Scientist: The surface this binder covers is mostly helical, a hydrophobic patch bordered by acidic and polar side chains. It belongs to an HPt domain-containing protein from Croceibacter atlanticus.

The target sequence is: MYNLNDIKDIANGDQEFLRTLIKTFIVEVPPDANGLSEAVENGNAALAYQYAHKLKPNLKSFGLNLDFEIGVIENWSERKTEQENAAKASLAISSTIHKVIKSLREDYSL

The starting minibinder is: SAEATPEQEEQEEEAIRGLSEEERRIARAFAKALRNVRRRPRLKGQAAQAARLLMQLPEFRPAVERLIEIAAQ

Modelled complex:
Amino acid sequence: MYNLNDIKDIANGDQEFLRTLIKTFIVEVPPDANGLSEAVENGNAALAYQYAHKLKPNLKSFGLNLDFEIGVIENWSERKTEQENAAKASLAISSTIHKVIKSLREDYSL
Amino acid sequence: SAEATPEQEEQEEEAIRGLSEEERRIARAFAKALRNVRRRPRLKGQAAQAARLLMQLPEFRPAVERLIEIAAQ
């Protein structure tokens, strides 16, 4: 569901550093995911793009494999896809984030 | 090896002085990670992401900014 190899490489065996990076993800990513979902629900493609763009490096570095869904949101702001497709992508992003956070809390006793 | 020079180590310790003891230990680990990027350039993206995460924590932000400057010298 997630892949921490990149985060572990930079933590270089320091468990408290690793836990701090994971904890920050757990705390900071959900508000951005909620902002994305609200922007899509409100039809605000520009704001949705901003949240998707902010989420992207966090989602990639934790290996969530959501590049396609992020792309759907970004294409919506360019009118290359419909709001209905952006809504489905946003739901998938939020669902995946919540499942990953649950797993991270369990796997790292957070 | 990514060991700091005495001058670099002094700059790093000054940058993190305002942090708690636990926070300073984490910041030192981050500083070491930044130094390792020189030896392992593929870590540059991961170090940038670690910096972004730590800077979300208000207590770390000034220290992280300064540590990045020191590593770039």

How do the two meet?

Colleague: The binder's second and third helices and the following loop lie across target I10, F17, T20, L21 and T24, with target D6, D14, E16, E28, P57, N58 and S61 around them. Every structure and outcome here is computed, and none is measured.

Scientist: The first trial is L54M. Binder L54, in helix 3, rests against target F17 and L21. What should I expect?

Colleague: Probably stronger binding, by the prediction. Methionine touches the same residues, so the contacts don't explain the gain, though its flexible chain may fit them more comfortably. This becomes the running best.

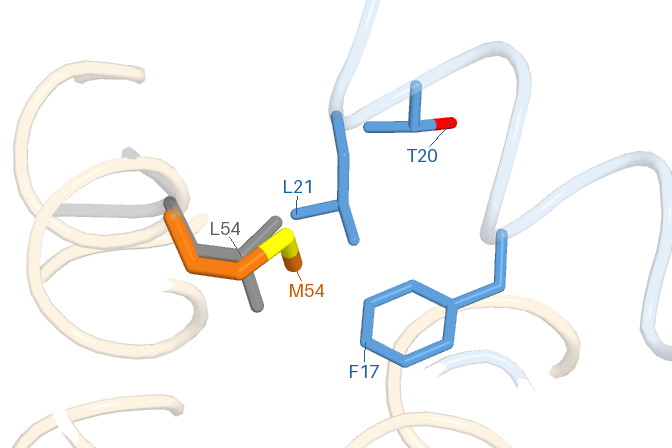
L54M beside target F17, T20 and L21, with the old side chain gray, the new one orange and target residues blue. The close-ups each come from a single predicted structure, whose polar contacts are dashed; the text follows the consensus of the predictions, so the two can differ.

Scientist: Binder A29, in helix 2, lies against target D14 and F17. Is A29K a stronger binder, a weaker one or no different?

Colleague: A much weaker one, as modelled, with no reliable placement on the target. Lysine could in principle pair with D14, but there may be no room for it beside F17.

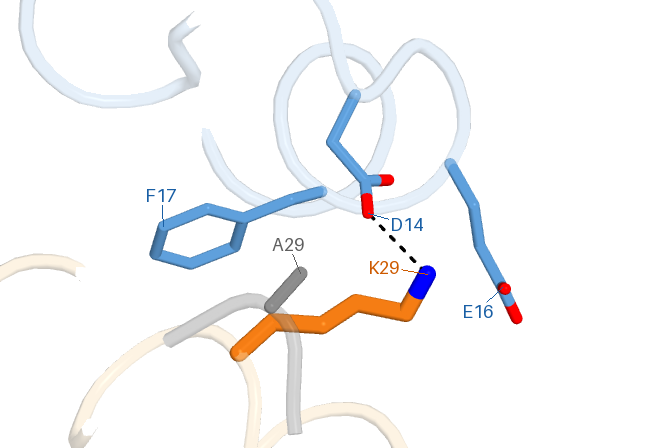
A29K with target D14, E16 and F17.

Scientist: Binder A50, in helix 3, touches target I10 and L21. Suppose I say A50S impairs recognition. True?

Colleague: True, recognition is predicted to suffer. Serine keeps those neighbours, but a hydroxyl among hydrocarbon side chains probably gives up water without finding a new partner.

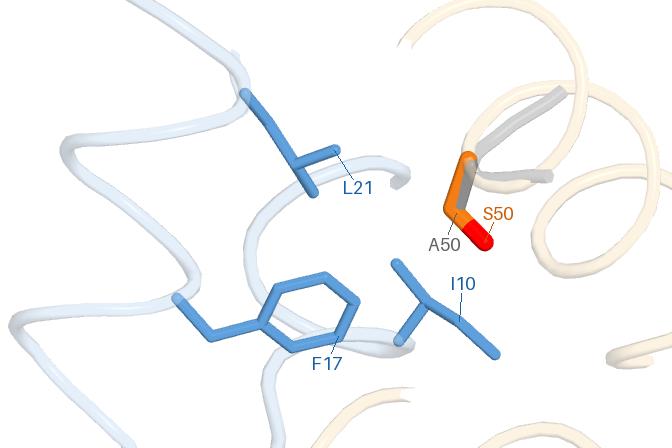
A50S with target I10, F17 and L21.

Scientist: Binder L57, in the loop, contacts target T24. Does the L57R variant lose affinity?

Colleague: Yes, predicted affinity falls sharply. Arginine still reaches T24, but binder R25 loses its salt bridge to target D14, binder Q49 its hydrogen bond to target S61, and binder M54 its contact with target L21. The substitution seems to unsettle the wider interface.

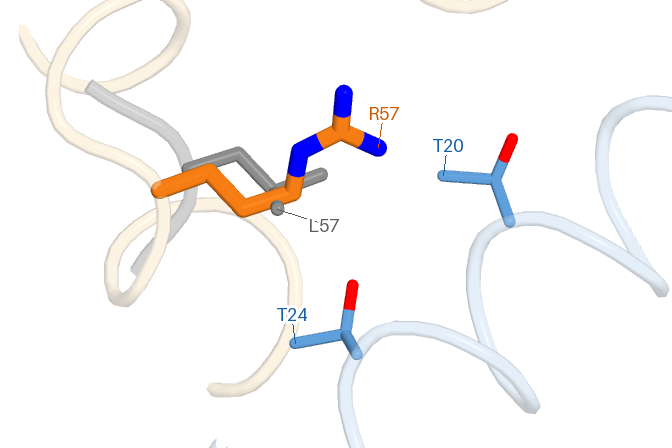
L57R with target T20 and T24.

Scientist: Binder L53, in helix 3, sits against target L21 and T24. What is the effect of L53R on binding?

Colleague: Negative, in the prediction. Arginine keeps those contacts and hydrogen-bonds to target N58, while binder R52 gains bonds to target E28 and N58. However, binder Q49 loses its hydrogen bonds to target N58 and S61. The new polar links apparently don't make up for that, or for putting a charge beside L21.

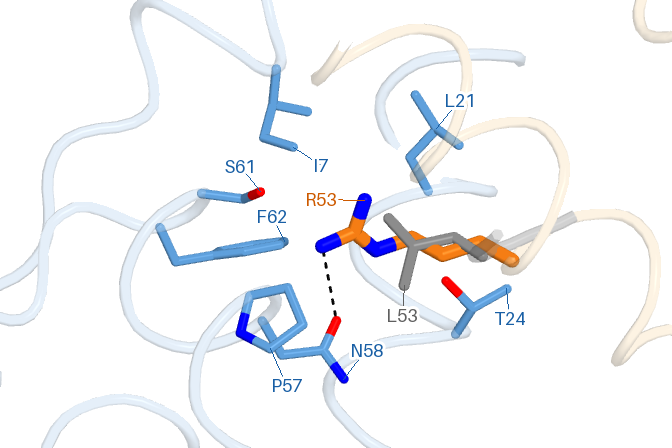
L53R with target I7, L21, T24, P57, N58, S61 and F62.

Scientist: Binder F30, in helix 2, meets target F17. True or false: with F30I, the design binds less well than the running best.

Colleague: True, and the computed loss is large, leaving its position on the target uncertain. Isoleucine is hydrophobic too, but probably cannot replace a broad ring against F17.

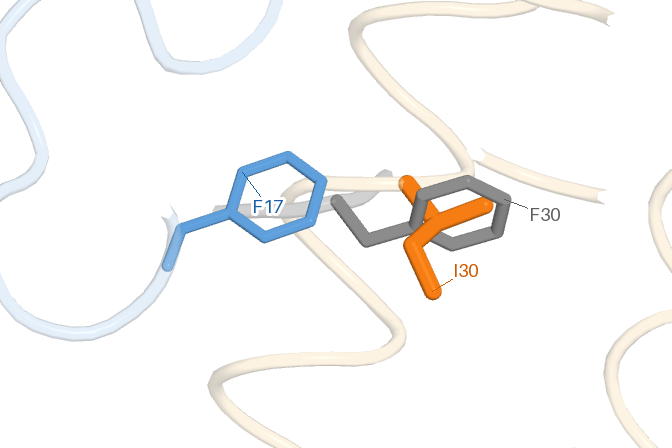
F30I with target F17.

Scientist: Back to binder L57 and its contact with target T24. What would you expect from L57M?

Colleague: Much weaker binding is predicted. Methionine touches target T20 as well as T24, so the contacts offer no explanation. Since arginine also fares badly, leucine's particular shape may matter for holding the loop.

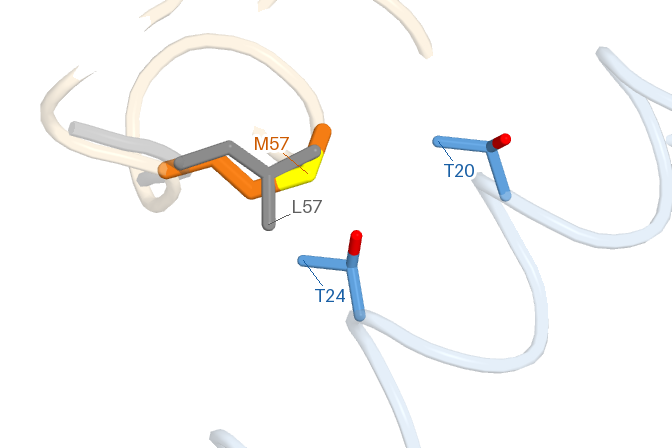
L57M with target T20 and T24.

Scientist: Next come A50T and R52H together, both in helix 3. Binder A50 touches target I10 and L21, and binder R52 leans on target P57. Stronger, weaker or unchanged?

Colleague: Far weaker, according to the model. Both keep their partners, and hydrogen bonds appear from binder Q46 to target D6 and from binder Q56 to target N58. But binder A29, A47 and Q49 lose touch with target D14, I10 and P57, respectively. A bulkier, polar residue at 50 may shift the helix, though neither mutation can be blamed alone.

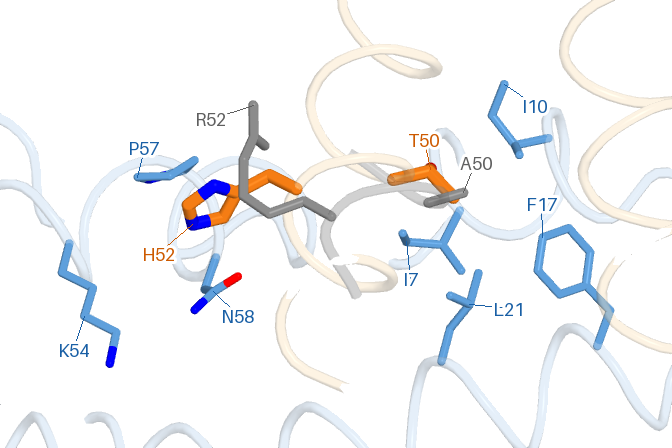
A50T and R52H with target I7, I10, F17, L21, K54, P57 and N58.

Scientist: Binder Q46, in helix 3, lies against target D6. Would it be true to say Q46E impairs recognition?

Colleague: Yes, the prediction has it impaired. Glutamate stays next to D6, bringing negative charges together, and repulsion is the likely cost. The running best still carries only L54M.

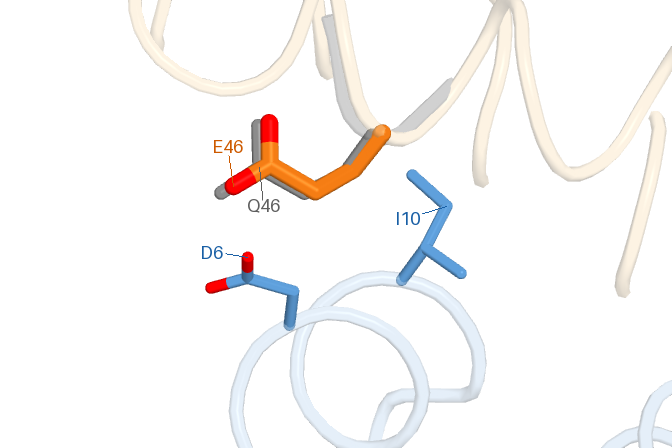
Q46E with target D6 and I10.

Scientist: Binder Q56, in the loop, touches target E28. Does Q56P lose affinity?

Colleague: No, it gains predicted affinity. Proline contacts target T24 as well as E28. The backbone of binder L53 now hydrogen-bonds to T24, binder Q46 bonds to target D6, and binder M54 reaches target T20. Binder A47, A50 and L57 give up contacts with target I10, L21 and T24, respectively. Proline restricts the backbone, which may settle the end of helix 3 favorably. Q56P joins L54M in the running best.

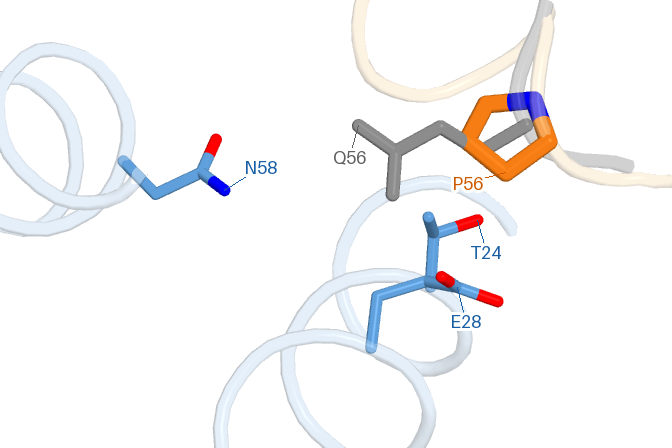
Q56P with target T24, E28 and N58.

Scientist: Binder Q49, in helix 3, lies along target P57 and S61 and hydrogen-bonds to target N58 and S61. A verdict on the effect of Q49N?

Colleague: Negative, as computed. Asparagine only grazes P57 and S61, and the hydrogen bonds are gone. It has the same amide but is a carbon shorter, so reach is probably the problem.

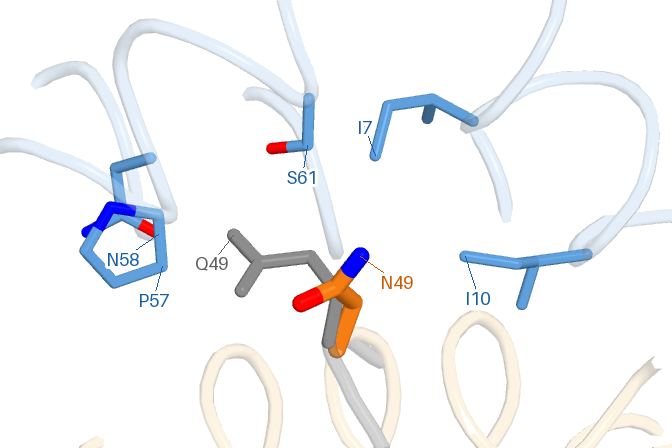
Q49N with target I7, I10, P57, N58 and S61.

Scientist: Now I26T with Q46F. Binder I26, in helix 2, covers target E16, F17 and T20. Binder Q46 touches target D6 and I10 and hydrogen-bonds to D6. True or false: this pair binds less well than the running best.

Colleague: True, far less well in the prediction, and no dependable arrangement of the complex emerges. Threonine may cover F17 poorly, or phenylalanine may crowd I10. This trial can't separate the two.

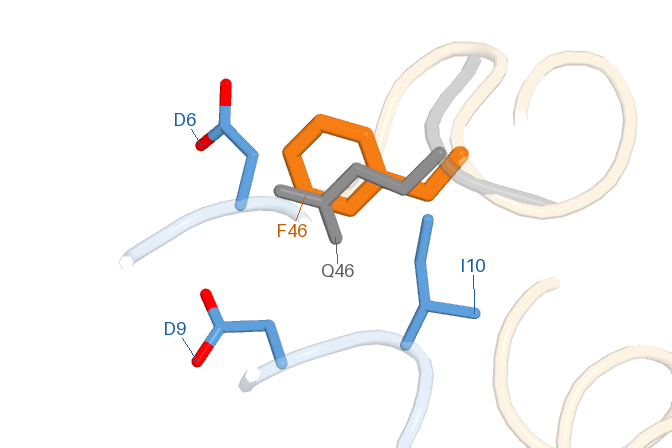
Q46F, from the pair with I26T, beside target D6, D9 and I10.

Scientist: A29K comes up again, now with Q56P present. Binder A29 still sits against target D14 and F17. What do you expect?

Colleague: Much weaker modelled binding, again without a trustworthy placement. The altered loop doesn't rescue it, which fits a local shortage of space.

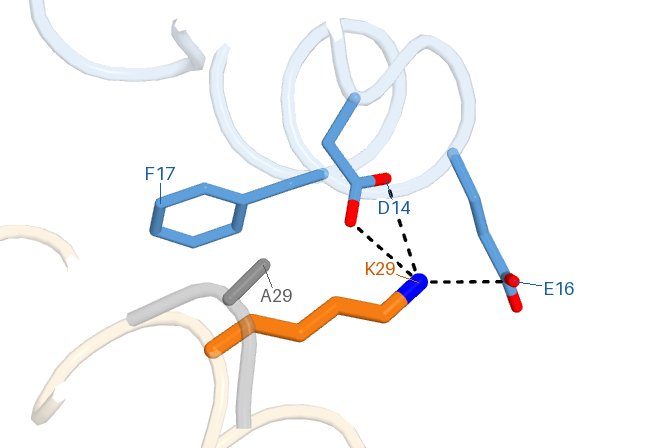
A29K shown against target D14, E16 and F17.

Scientist: Then R25Q with Q46L. Binder R25, in helix 2, now rests on target E16, and binder Q46 has its contacts with target D6 and I10, including the hydrogen bond to D6. Stronger, weaker or no change?

Colleague: A stronger binder, by the prediction. Binder Q25 just brushes target D14, while binder L46 lies against D6 and I10 without the hydrogen bond. Leucine may suit I10 while avoiding glutamate's charge and phenylalanine's bulk, but the credit belongs to the pair. Both enter the running best.

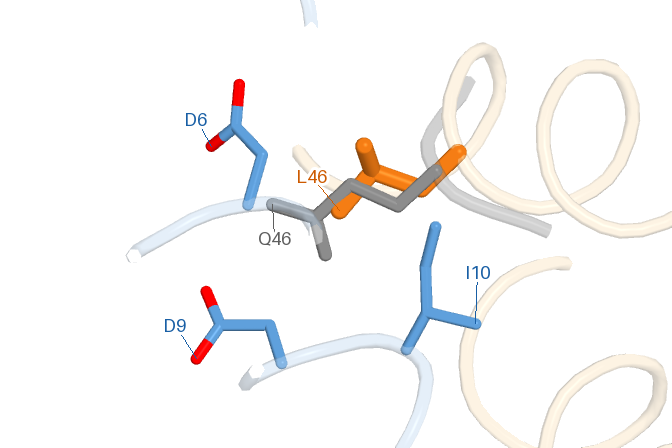
Q46L, from the pair with R25Q, beside target D6, D9 and I10.

Scientist: F30I returns on this background, where binder F30 still meets target F17. I propose that it impairs recognition. True?

Colleague: True, and severely, in the model. The binder sits differently, and its I30 makes no consistent contact with the target. That again suggests the ring helps position helix 2.

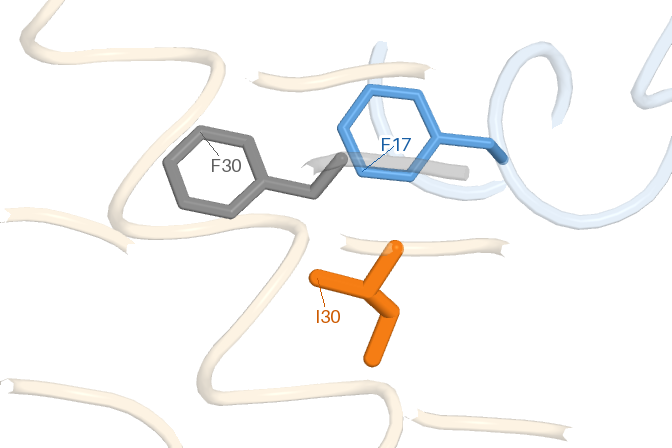
F30I shown against target F17.

Scientist: Next are A33F and L57P. Binder A33, in helix 2, touches target I10, and binder L57 now only skims target T20 and T24. Is affinity lost?

Colleague: Yes, a great deal of predicted affinity, and the model cannot place the binder with any certainty. Phenylalanine may collide with I10, or another proline may distort the loop. Either could be responsible.

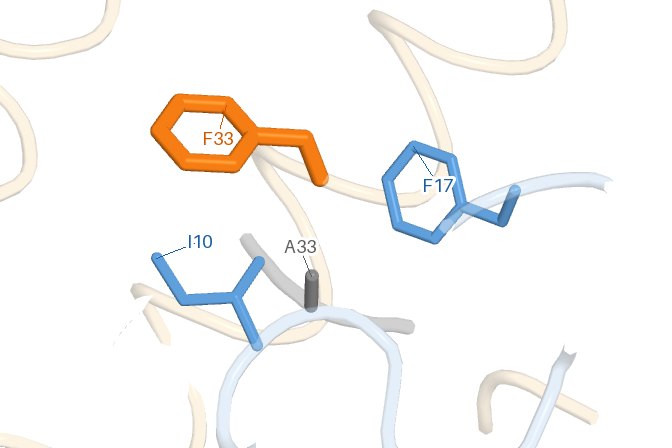
A33F, from the pair with L57P, beside target I10 and F17.

Scientist: What about I26F with F30Y? Binder I26 covers target E16, F17 and T20, and binder F30 meets F17. The effect?

Colleague: Negative, strongly so in the prediction, with no convincing bound arrangement. Both mutations add bulk around F17, and tyrosine adds a hydroxyl. That region may need a close match in shape, though neither change is isolated.

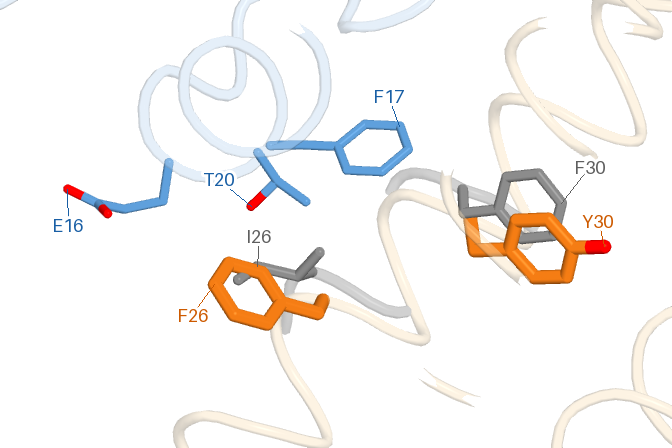
I26F and F30Y with target E16, F17 and T20.

Scientist: Binder M54 spans target F17, T20 and L21. True or false: with M54A, the design no longer binds as well as the running best.

Colleague: True, computed binding is far weaker, and the docking becomes unreliable. Alanine probably leaves a gap over the hydrophobic patch that leucine and methionine both fill.

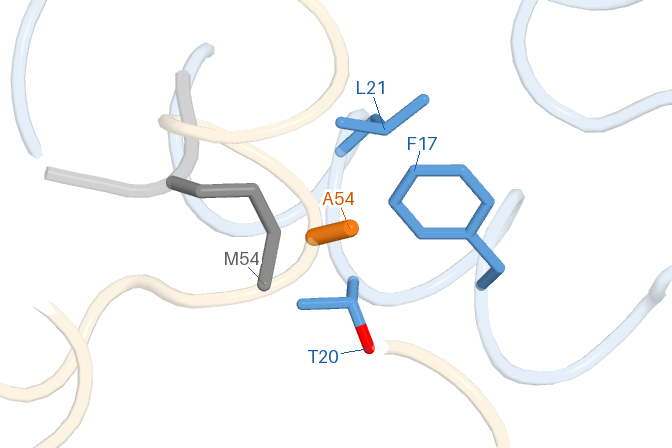
M54A, laid onto the earlier design's pose, with target F17, T20 and L21.

Scientist: Which design comes out best overall?

Colleague: The one carrying R25Q, Q46L, L54M and Q56P. It is predicted to bind far better than the starting design, and its interface is modelled with confidence.

Its sequence is: SAEATPEQEEQEEEAIRGLSEEERQIARAFAKALRNVRRRPRLKGLAAQAARLMMPLPEFRPAVERLIEIAAQ

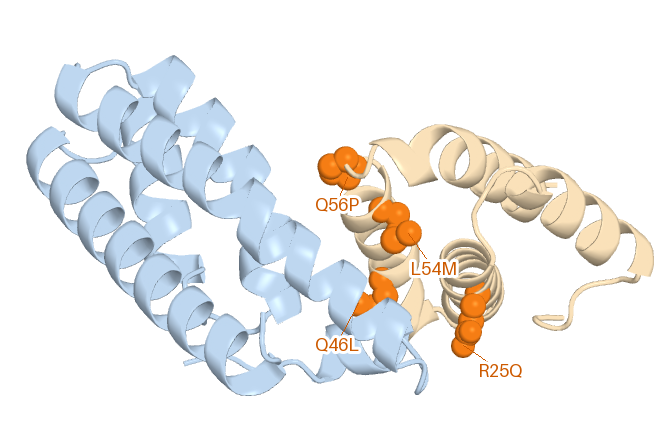
The whole final complex, with the target pale blue, the binder pale orange and side chains that differ from the start as orange spheres.

Scientist: So what does this target want from a binder?

Colleague: The predictions favor well-fitted hydrophobic cover over target I10, F17 and L21. That means methionine at binder 54, phenylalanine at 30 and leucine at 53, which also reaches target F62 in the final design. Small alanines suit binder 29 and 50. Isoleucine at 26, alanine at 33 and leucine at 46 belong to the favored set too, though their evidence comes from paired mutations.

Around the edge, they favor a glutamine at binder 49, long enough to bond with target N58 and S61, proline at 56 beside target T24 and E28, and keeping leucine at 57. Binder R42 also forms a salt bridge to target D9 in the final design, though no trial tests it.

They disfavor an acid facing target D6, long charged side chains at binder 29, 53 or 57, a hydroxyl at 50, and shrinking 30, 49 or 54. Even beside this target's acidic border, the predictions reward a close fit over added positive charge.